The target was the protein component of bacterial ribonuclease P.

Target sequence: MTFPREARLVRRGEFDAVYRARRRRSSGHFTVFLRANALPHSRFGFSIKKALGNAVVRNRIRRRVREIVRCHQGEIPAGWDIVIHPKSAVARASFAGLRAELLQLLRDL

Starting minibinder sequence: QGLLLEFDFEEEARSPEEARELRRELRREVRRLLRRHGAPPEEQLSEPATIQFIREHFDEIDEFLAEFRRRKAAQ

Modelled complex:
């Protein structure tokens, strides 16, 4: 099962608001954009560039990154709108490695 | 508001002088990046165009920052 609906960023305007804040963090496999919200929880959006591969490759990347966030929401601070951009190397990385990296990137918000 | 206004130059640098140097270098890199992609100068970008450019090309800026840090660590 994926996220509850209220934990998702879906609309273009929601993504744009995050980018307008111009707050970012970066790691070897991810760039994340951040905007403080006024909610008791965080919301997550995913942006997978077409350059990362065909639809099969991109869907695999999306599934793996979503799974990390879904299973570890309690380890991620509440109160943030977060847009996650995987980088090209992500397709060949281990799940455990991506998990540790992404969670470290999102701590102490 | 430019492409890089929200970077924390003080966190990236050890002194105010280094922060000013990083800012200058980063602005030069952003100018090169805009030219490479056929975009107008930063001061001519609309807000929607700025957001689109960030979304599509921010990883190149991140690589520049990583290289800057490697150079400083080697000093």
């Amino acid at each position: 099962m994926t996220f509850p609906r209220e934990a998702r960023l879906v609309r273009r305007g929601e993504f744009d608001a995050v980018y307008r804040a111009r707050r970012r963090r970066s790691s070897g496999h991810f760039t994340v954009f951040l905007r403080a919200n006024a909610l008791p929880h965080s919301r997550f959006g995913f942006s997978i560039k077409k350059a990362l591969g065909n639809a099969v490759v991109r869907n695999r990347i999306r599934r793996r990154v979503r799974e990390i966030v879904r299973c570890h929401q309690g380890e991620i601070p509440a109160g943030w709108d977060i847009v996650i951009h995987p980088k090209s190397a992500v397709a060949r990385a281990s799940f455990a490695g991506l998990r540790a990296e992404l969670l470290q990137l999102l701590r102490d918000l | 508001q430019g492409l890089l206004l929200e970077f924390d130059f003080e966190e990236e640098a050890r002194s105010p002088e280094e922060a000013r140097e990083l800012r200058r270098e980063l602005r030069r890199e952003v100018r090169r990046l805009l030219r490479r992609h056929g975009a107008p100068p930063e001061e001519q970008l609309s807000e929607p165009a700025t957001i689109q450019f960030i979304r599509e090309h921010f990883d190149e800026i991140d690589e520049f920052l990583a290289e800057f840090r490697r150079r400083k660590a080697a000093q």

Every structure and every effect on binding described here was predicted by computation, and none was measured.

The first candidate carried F58M in the binder's second helix, where the phenylalanine had rested against target T31 and F33. Per the model, F58M probably boosted affinity, and it became the running best. The methionine touched only target F33, and the binder shifted: its F7 reached target R22 and F33 and its E12 formed a salt bridge with target R24, while some polar links to target R22 and S26 disappeared. A flexible hydrophobic chain may have let the binder settle better than a rigid ring did.

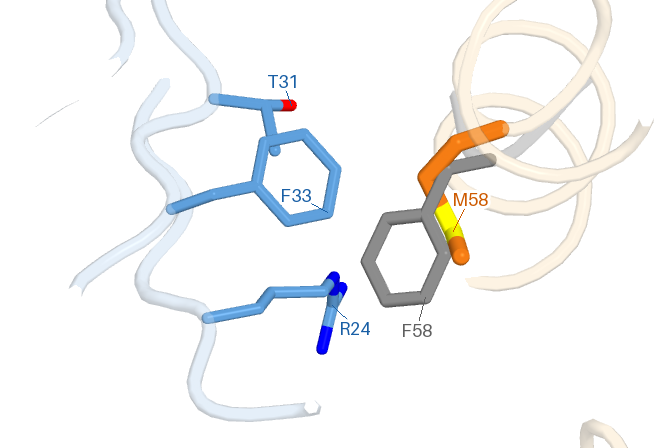
F58M beside target R24, T31 and F33, with the old side chain in gray, the new one in orange and target residues in blue. Dashes in these pictures mark polar contacts in a single prediction; only those that persist from model to model count as bonds in the text.

L5P changed a binder loop residue that had no consistent contact with the target. The variant was predicted to lose a great deal of affinity, and the model could not place it reliably. Proline restricts the backbone, so the loop may have needed a shape that it could no longer adopt.

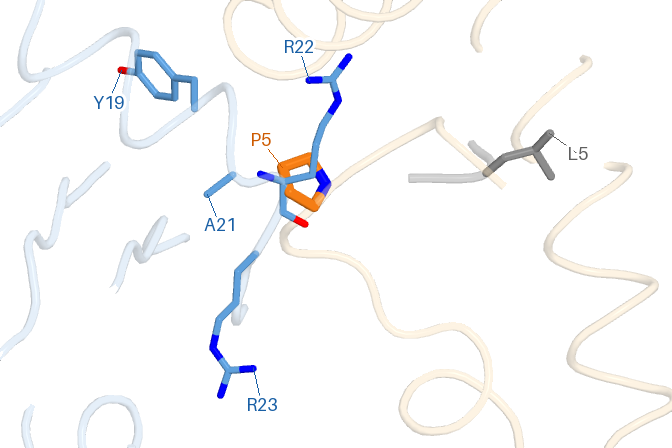
L5P laid onto the earlier design's pose, near target Y19, A21, R22 and R23.

E6M/R55L replaced two charged binder residues: E6 in the loop, which had lain against target R22, and R55 in the second helix, which had lain against target Y19. Versus the running best, E6M/R55L was predicted to bind far better, so F58M/E6M/R55L became the new running best.

Both new side chains packed against target Y19 and F33, and L55 also met target H85 through packing and a backbone hydrogen bond. The pose shifted again. Binder E56 gained hydrogen bonds to the backbone of target K50 and A51, and binder M58 reached target T31, while binder F7 left target R22 and F33. Hydrophobic side chains probably suited this aromatic patch better than charges, which are costly to withdraw from water, although the gain could not be divided between the edits.

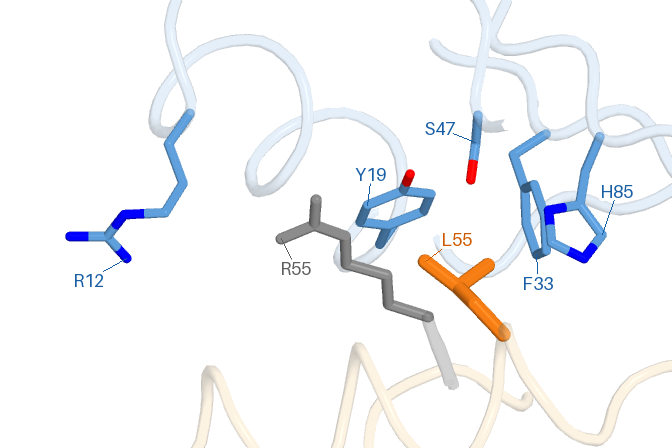
R55L with target R12, Y19, F33, S47 and H85.

L5Y altered the loop leucine, whose backbone now formed a hydrogen bond with target R22. As far as predicted binding went, L5Y was highly detrimental. The tyrosine leaned on target R20, and the bond to R22 was gone. Accommodating the larger ring may have pulled the loop out of position, trading a well-placed backbone bond for a less useful side-chain contact.

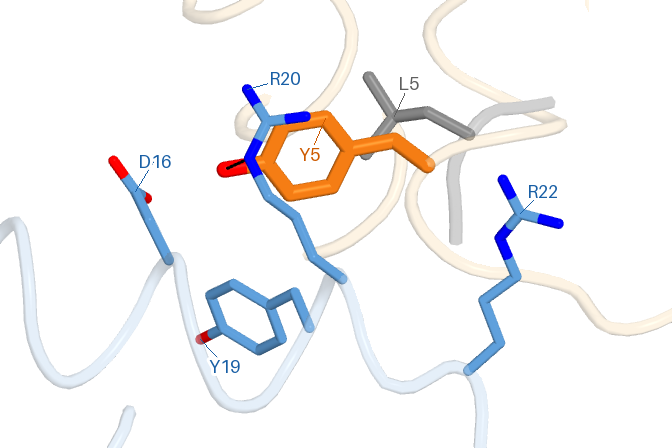
L5Y with target D16, Y19, R20 and R22.

M6Q put an amide in place of the binder methionine that covered target Y19 and F33. The sequence containing M6Q was predicted to bind much more loosely, and no dependable pose emerged. Glutamine has about the reach of methionine but is polar, which suggested that this site needed hydrophobic character as well as length.

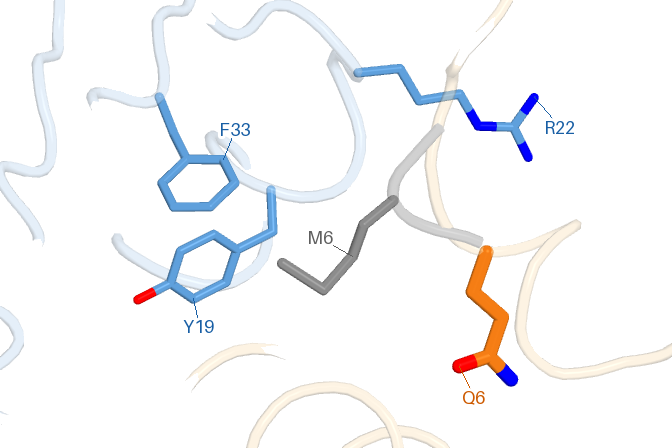
M6Q laid onto the earlier design's pose, near target Y19, R22 and F33.

L5Y/E12D combined edits at two binder loop positions, where L5 had bonded through its backbone to target R22 and E12 had paired with target R24. Per the model, the combination probably lowered affinity sharply. The shorter aspartate kept the salt bridge, the tyrosine again lay against target R20, and binder M58 picked up target F33. Since L5Y alone had caused a large predicted loss, it was sufficient to explain this one, and the effect of E12D remained unknown.

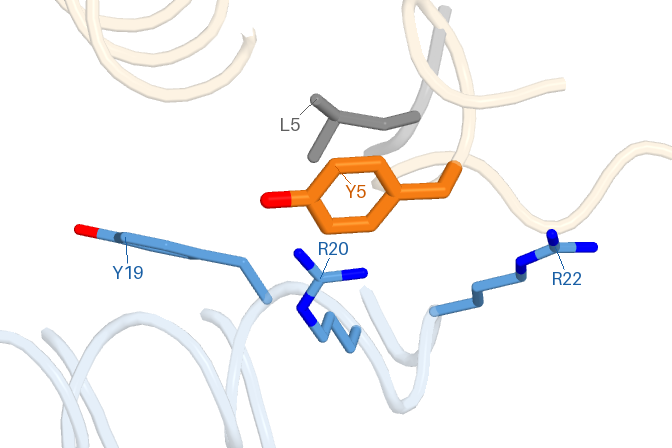
L5Y, from L5Y/E12D, with target Y19, R20 and R22.

L55F/R69L changed the binder's second helix. L55 had sat among target Y19, F33 and H85, while R69 had been near another positive charge, target R24. The variant was expected to lose much of its affinity, and its position on the target was uncertain. Removing a repulsion would ordinarily help, so crowding by the phenylalanine was a plausible cause, but this candidate could not separate the edits.

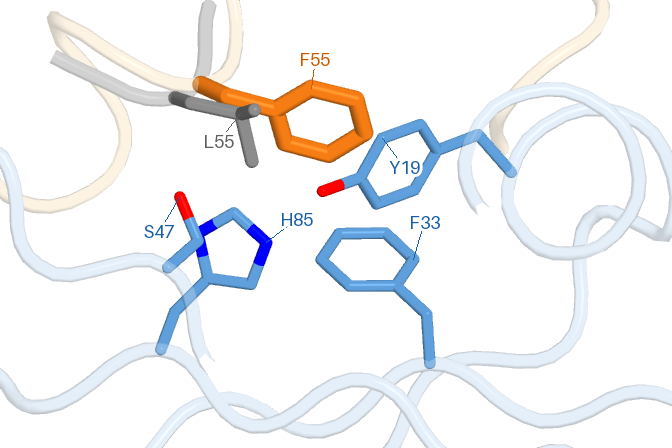
L55F, from L55F/R69L, with target Y19, F33, S47 and H85.

D59Q removed a charge from the same helix. The aspartate had formed a salt bridge with target K49, touched K87, and hydrogen-bonded to both the backbone and side chain of S88. Versus the running best, D59Q bound far worse in the prediction. Glutamine preserved the bonds to target S88 but lost the salt bridge. Nearby, binder L55 lost its bond to target H85, and binder E56 lost its bond to target K50 while gaining one to K49. The negative charge probably helped to anchor this stretch among the target's lysines in a way that hydrogen bonding alone could not.

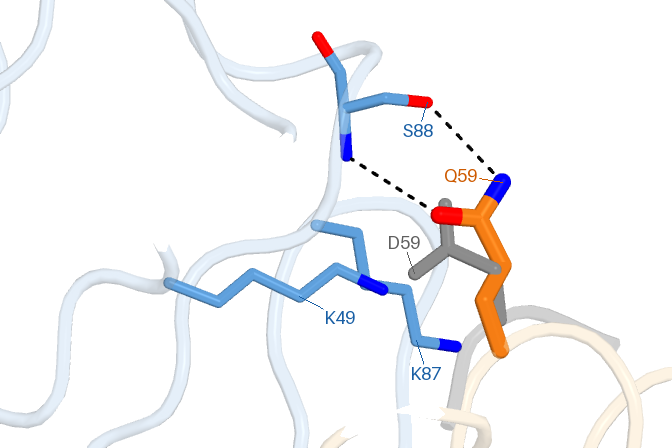
D59Q with target K49, K87 and S88.

M58Q replaced the binder methionine lying against target R24, T31 and H85. For modelled binding, the edit was strongly detrimental. Glutamine made a hydrogen bond to target T31 but gave up the packing, and the bonds from binder L55 and E56 to target H85, K50 and A51 also vanished. Taken with the earlier phenylalanine, this suggested that position 58 was best served by a side chain both flexible and nonpolar.

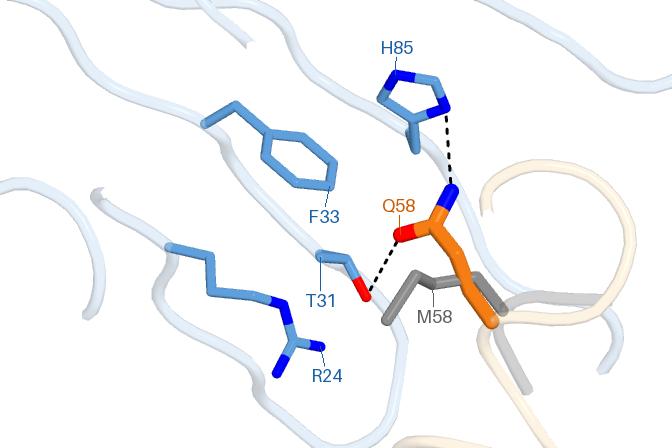
M58Q with target R24, T31, F33 and H85.

D62V/R69Q neutralized two residues of the second helix. Binder D62 had formed salt bridges with target R24 and K87 and hydrogen bonds with S26 and T31, whereas binder R69 had merely been close to target R24. The sequence containing both edits was computed to bind much more loosely, with no well-defined placement. Valine could supply none of the aspartate's polar interactions, a likely explanation, though R69Q might also have contributed.

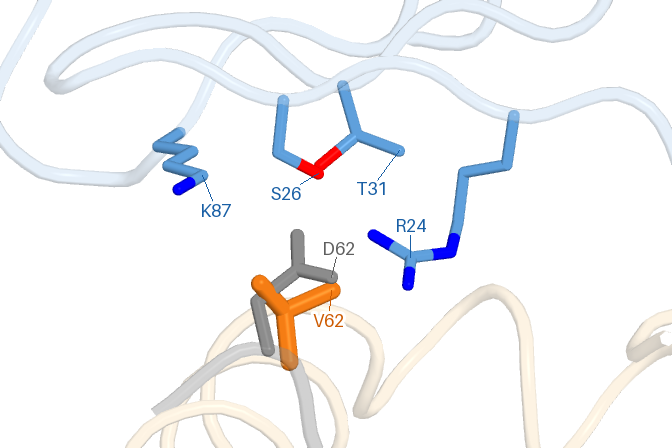
D62V with target R24, S26, T31 and K87.

L55H introduced an imidazole ring where the binder's leucine had nestled against target Y19, F33 and H85. Per the model, L55H probably lowered affinity by a wide margin. No trustworthy pose remained to inspect, but a flat, polar ring may have been a poor substitute for a compact aliphatic group.

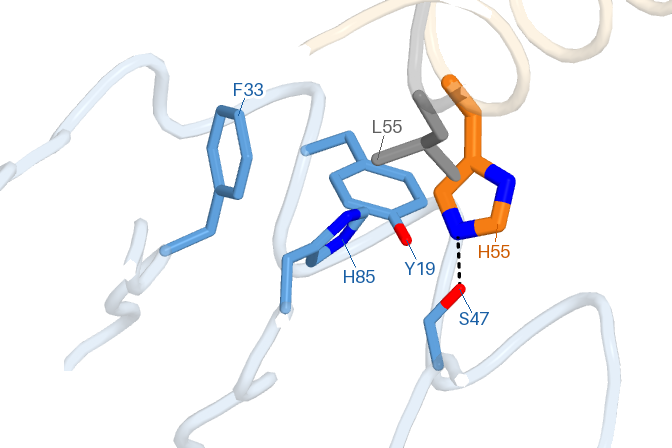
L55H with target Y19, F33, S47 and H85.

L55F, now on its own, replaced that same leucine at the target's aromatic patch. The variant was predicted to lose affinity heavily and could not be positioned with confidence. This edit was therefore enough to account for the L55F/R69L result. Because phenylalanine is also nonpolar, leucine's advantage seemed to involve size and shape as well as hydrophobicity.

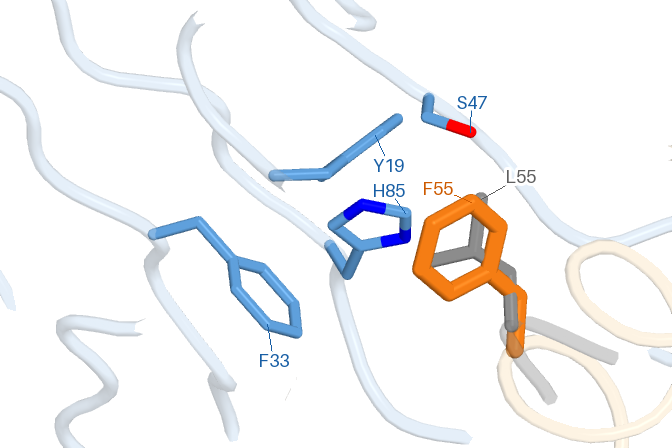
L55F alone, with target Y19, F33, S47 and H85.

M6P placed proline in the binder loop, where methionine had reached target Y19 and F33. Versus the running best, M6P was modelled as binding far worse. The proline only grazed target Y19, R22 and F33. Its short ring probably could not cover the aromatic surface, and it may also have constrained the loop. Alongside M6Q, this pointed to a need for both reach and nonpolar character.

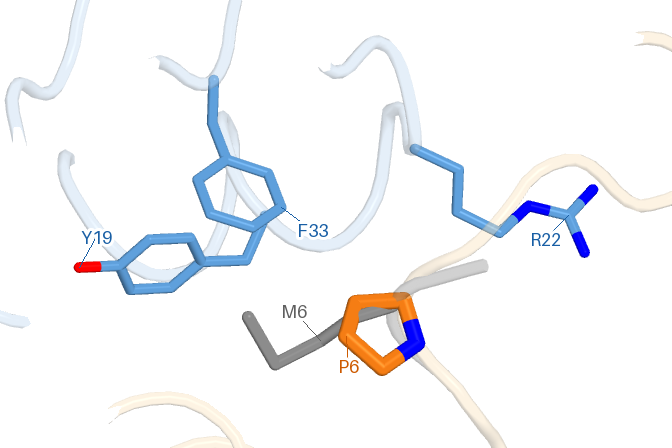
M6P with target Y19, R22 and F33.

D8Q/E56Y exchanged two binder acids. D8 in the loop had rested on target R22, and E56 in the second helix had hydrogen-bonded to the backbone of target K50 and A51. As far as computed binding went, the pair was very detrimental, and the model found no convincing arrangement. A bulky tyrosine may have been unable to reproduce the carboxylate's bonds to the target backbone, but the loss of charge at position 8 could also have mattered.

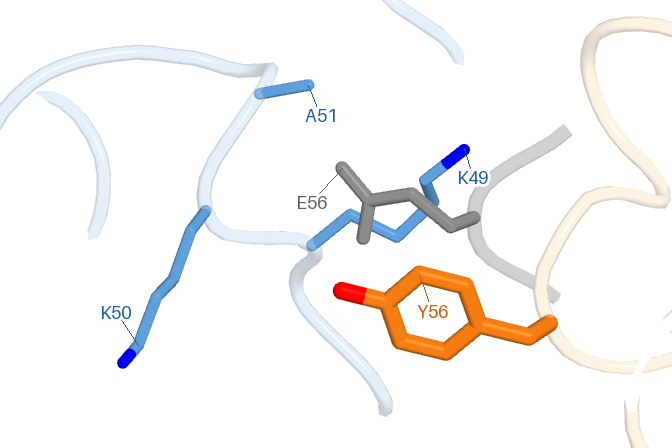
E56Y with target K49, K50 and A51.

E47Q/M58Q put glutamine at binder E47, which had a salt bridge with target R20, and at binder M58, which contacted target R24, T31 and H85. The resulting sequence was expected to bind much more loosely, and its contacts could not be assigned reliably. M58Q had already been very unfavorable alone, so this result did not establish the worth of the salt bridge.

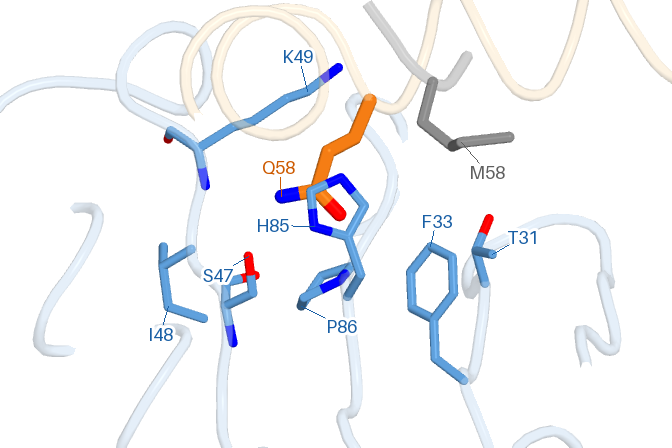
M58Q laid onto the earlier design's pose, near target residues including T31, F33 and H85.

D8N/D62Y changed the binder aspartate beside target R22 and the one held among target R24, S26, T31 and K87. Per the model, these edits probably reduced affinity greatly, leaving the pose unresolved. A large neutral ring seemed ill suited to a site lined with positive charges and hydroxyl groups, although the effect of D62Y was not isolated from that of D8N.

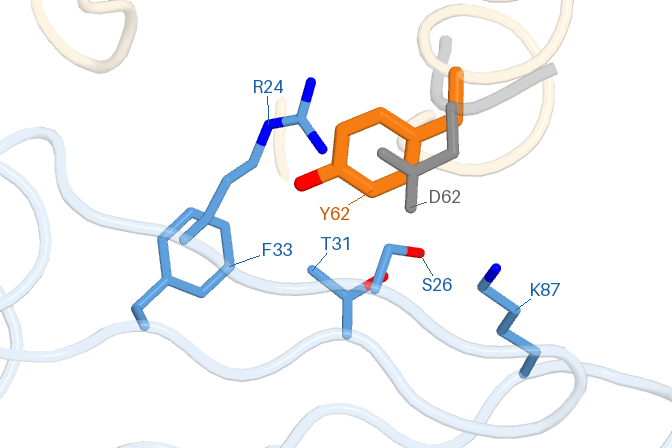
D62Y with target R24, S26, T31, F33 and K87.

M6N/I51D replaced two hydrophobic binder residues that both touched target Y19, with M6 also touching target F33. The variant was predicted to suffer a large loss of affinity, and no reliable complex was obtained. Either edit, or both, may have deprived target Y19 of nonpolar cover by substituting a short group that prefers water.

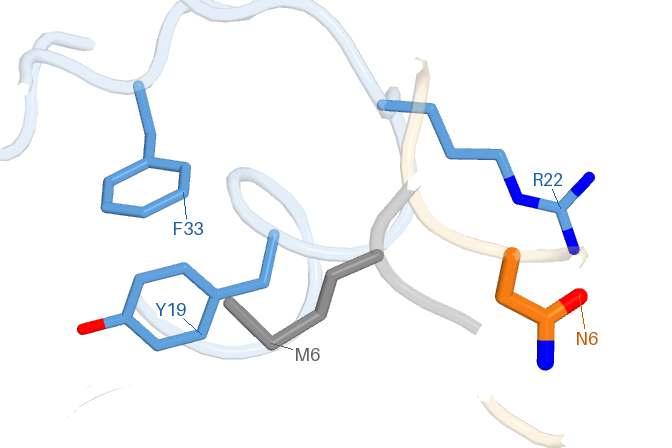
M6N laid onto the earlier design's pose, near target Y19, R22 and F33.

M6E/E56D restored the starting glutamate where binder M6 met target Y19 and F33, and shortened the binder acid that reached the backbone of target K50 and A51. Versus the running best, the pair was computed to bind far worse, without a settled pose. A charge against the aromatic patch would fit the pattern of the other polar residues at position 6, but the aspartate's shorter reach was another possible cause.

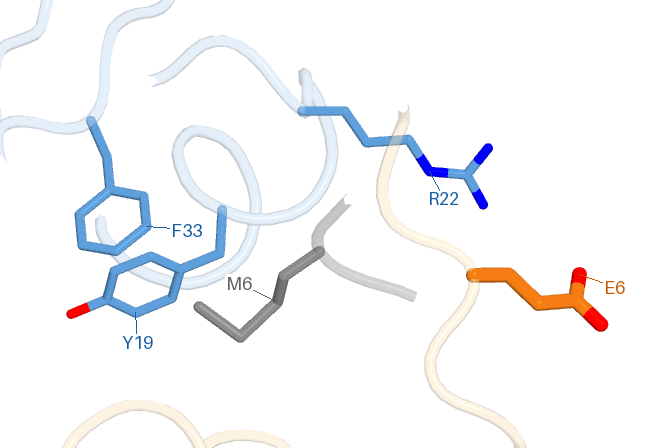
M6E laid onto the earlier design's pose, near target Y19, R22 and F33.

D8L/E56D put leucine at the binder position resting on target R22 and again shortened the glutamate bonded to target K50 and A51. In terms of predicted binding, the combination was severely detrimental, and the binder's placement was unclear. Aspartate kept the charge at position 56 but may have fallen short of the target backbone, while D8L removed an acid next to a target arginine. Neither edit was tested alone.

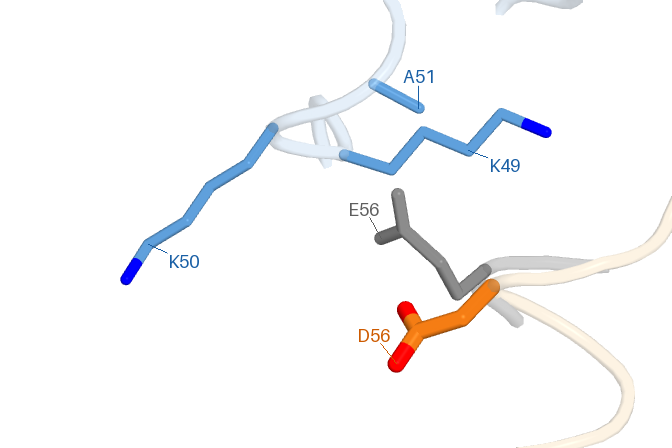
E56D with target K49, K50 and A51.

The best design overall carried E6M/R55L/F58M. It was predicted to bind far better than the starting sequence, and its interface was modelled with confidence.

Final sequence: QGLLLMFDFEEEARSPEEARELRRELRREVRRLLRRHGAPPEEQLSEPATIQFILEHMDEIDEFLAEFRRRKAAQ

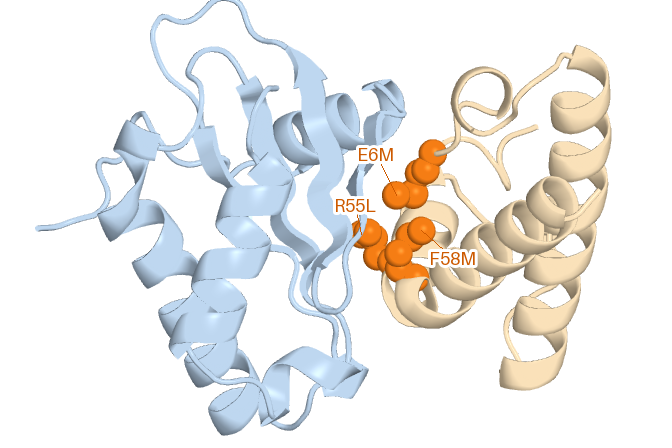
The whole final complex, with the target in pale blue, the binder in pale orange and the side chains that differ from the start as orange spheres.

The predictions favored a binder that covered the target's Y19, F33 and H85 with nonpolar, nonaromatic side chains: a long methionine at position 6, a compact leucine at 55 and a flexible methionine at 58, with I51 alongside. Around that core they favored acids facing the target's basic and polar groups. The clearest case was binder D59, at target K49 and S88. Binder D62, between target R24 and K87, and binder E56, at the backbone of target K50 and A51, also appeared to support the interface, though they were changed only in paired edits, as were binder D8, E12, E47 and I51.

In the binder loop, the predictions favored keeping leucine at position 5, with its backbone bonded to target R22. They argued against proline at 5 or 6, tyrosine at 5, aromatic rings at 55 or 58, polar side chains in the hydrophobic core, and a neutral amide in place of the acid at 59.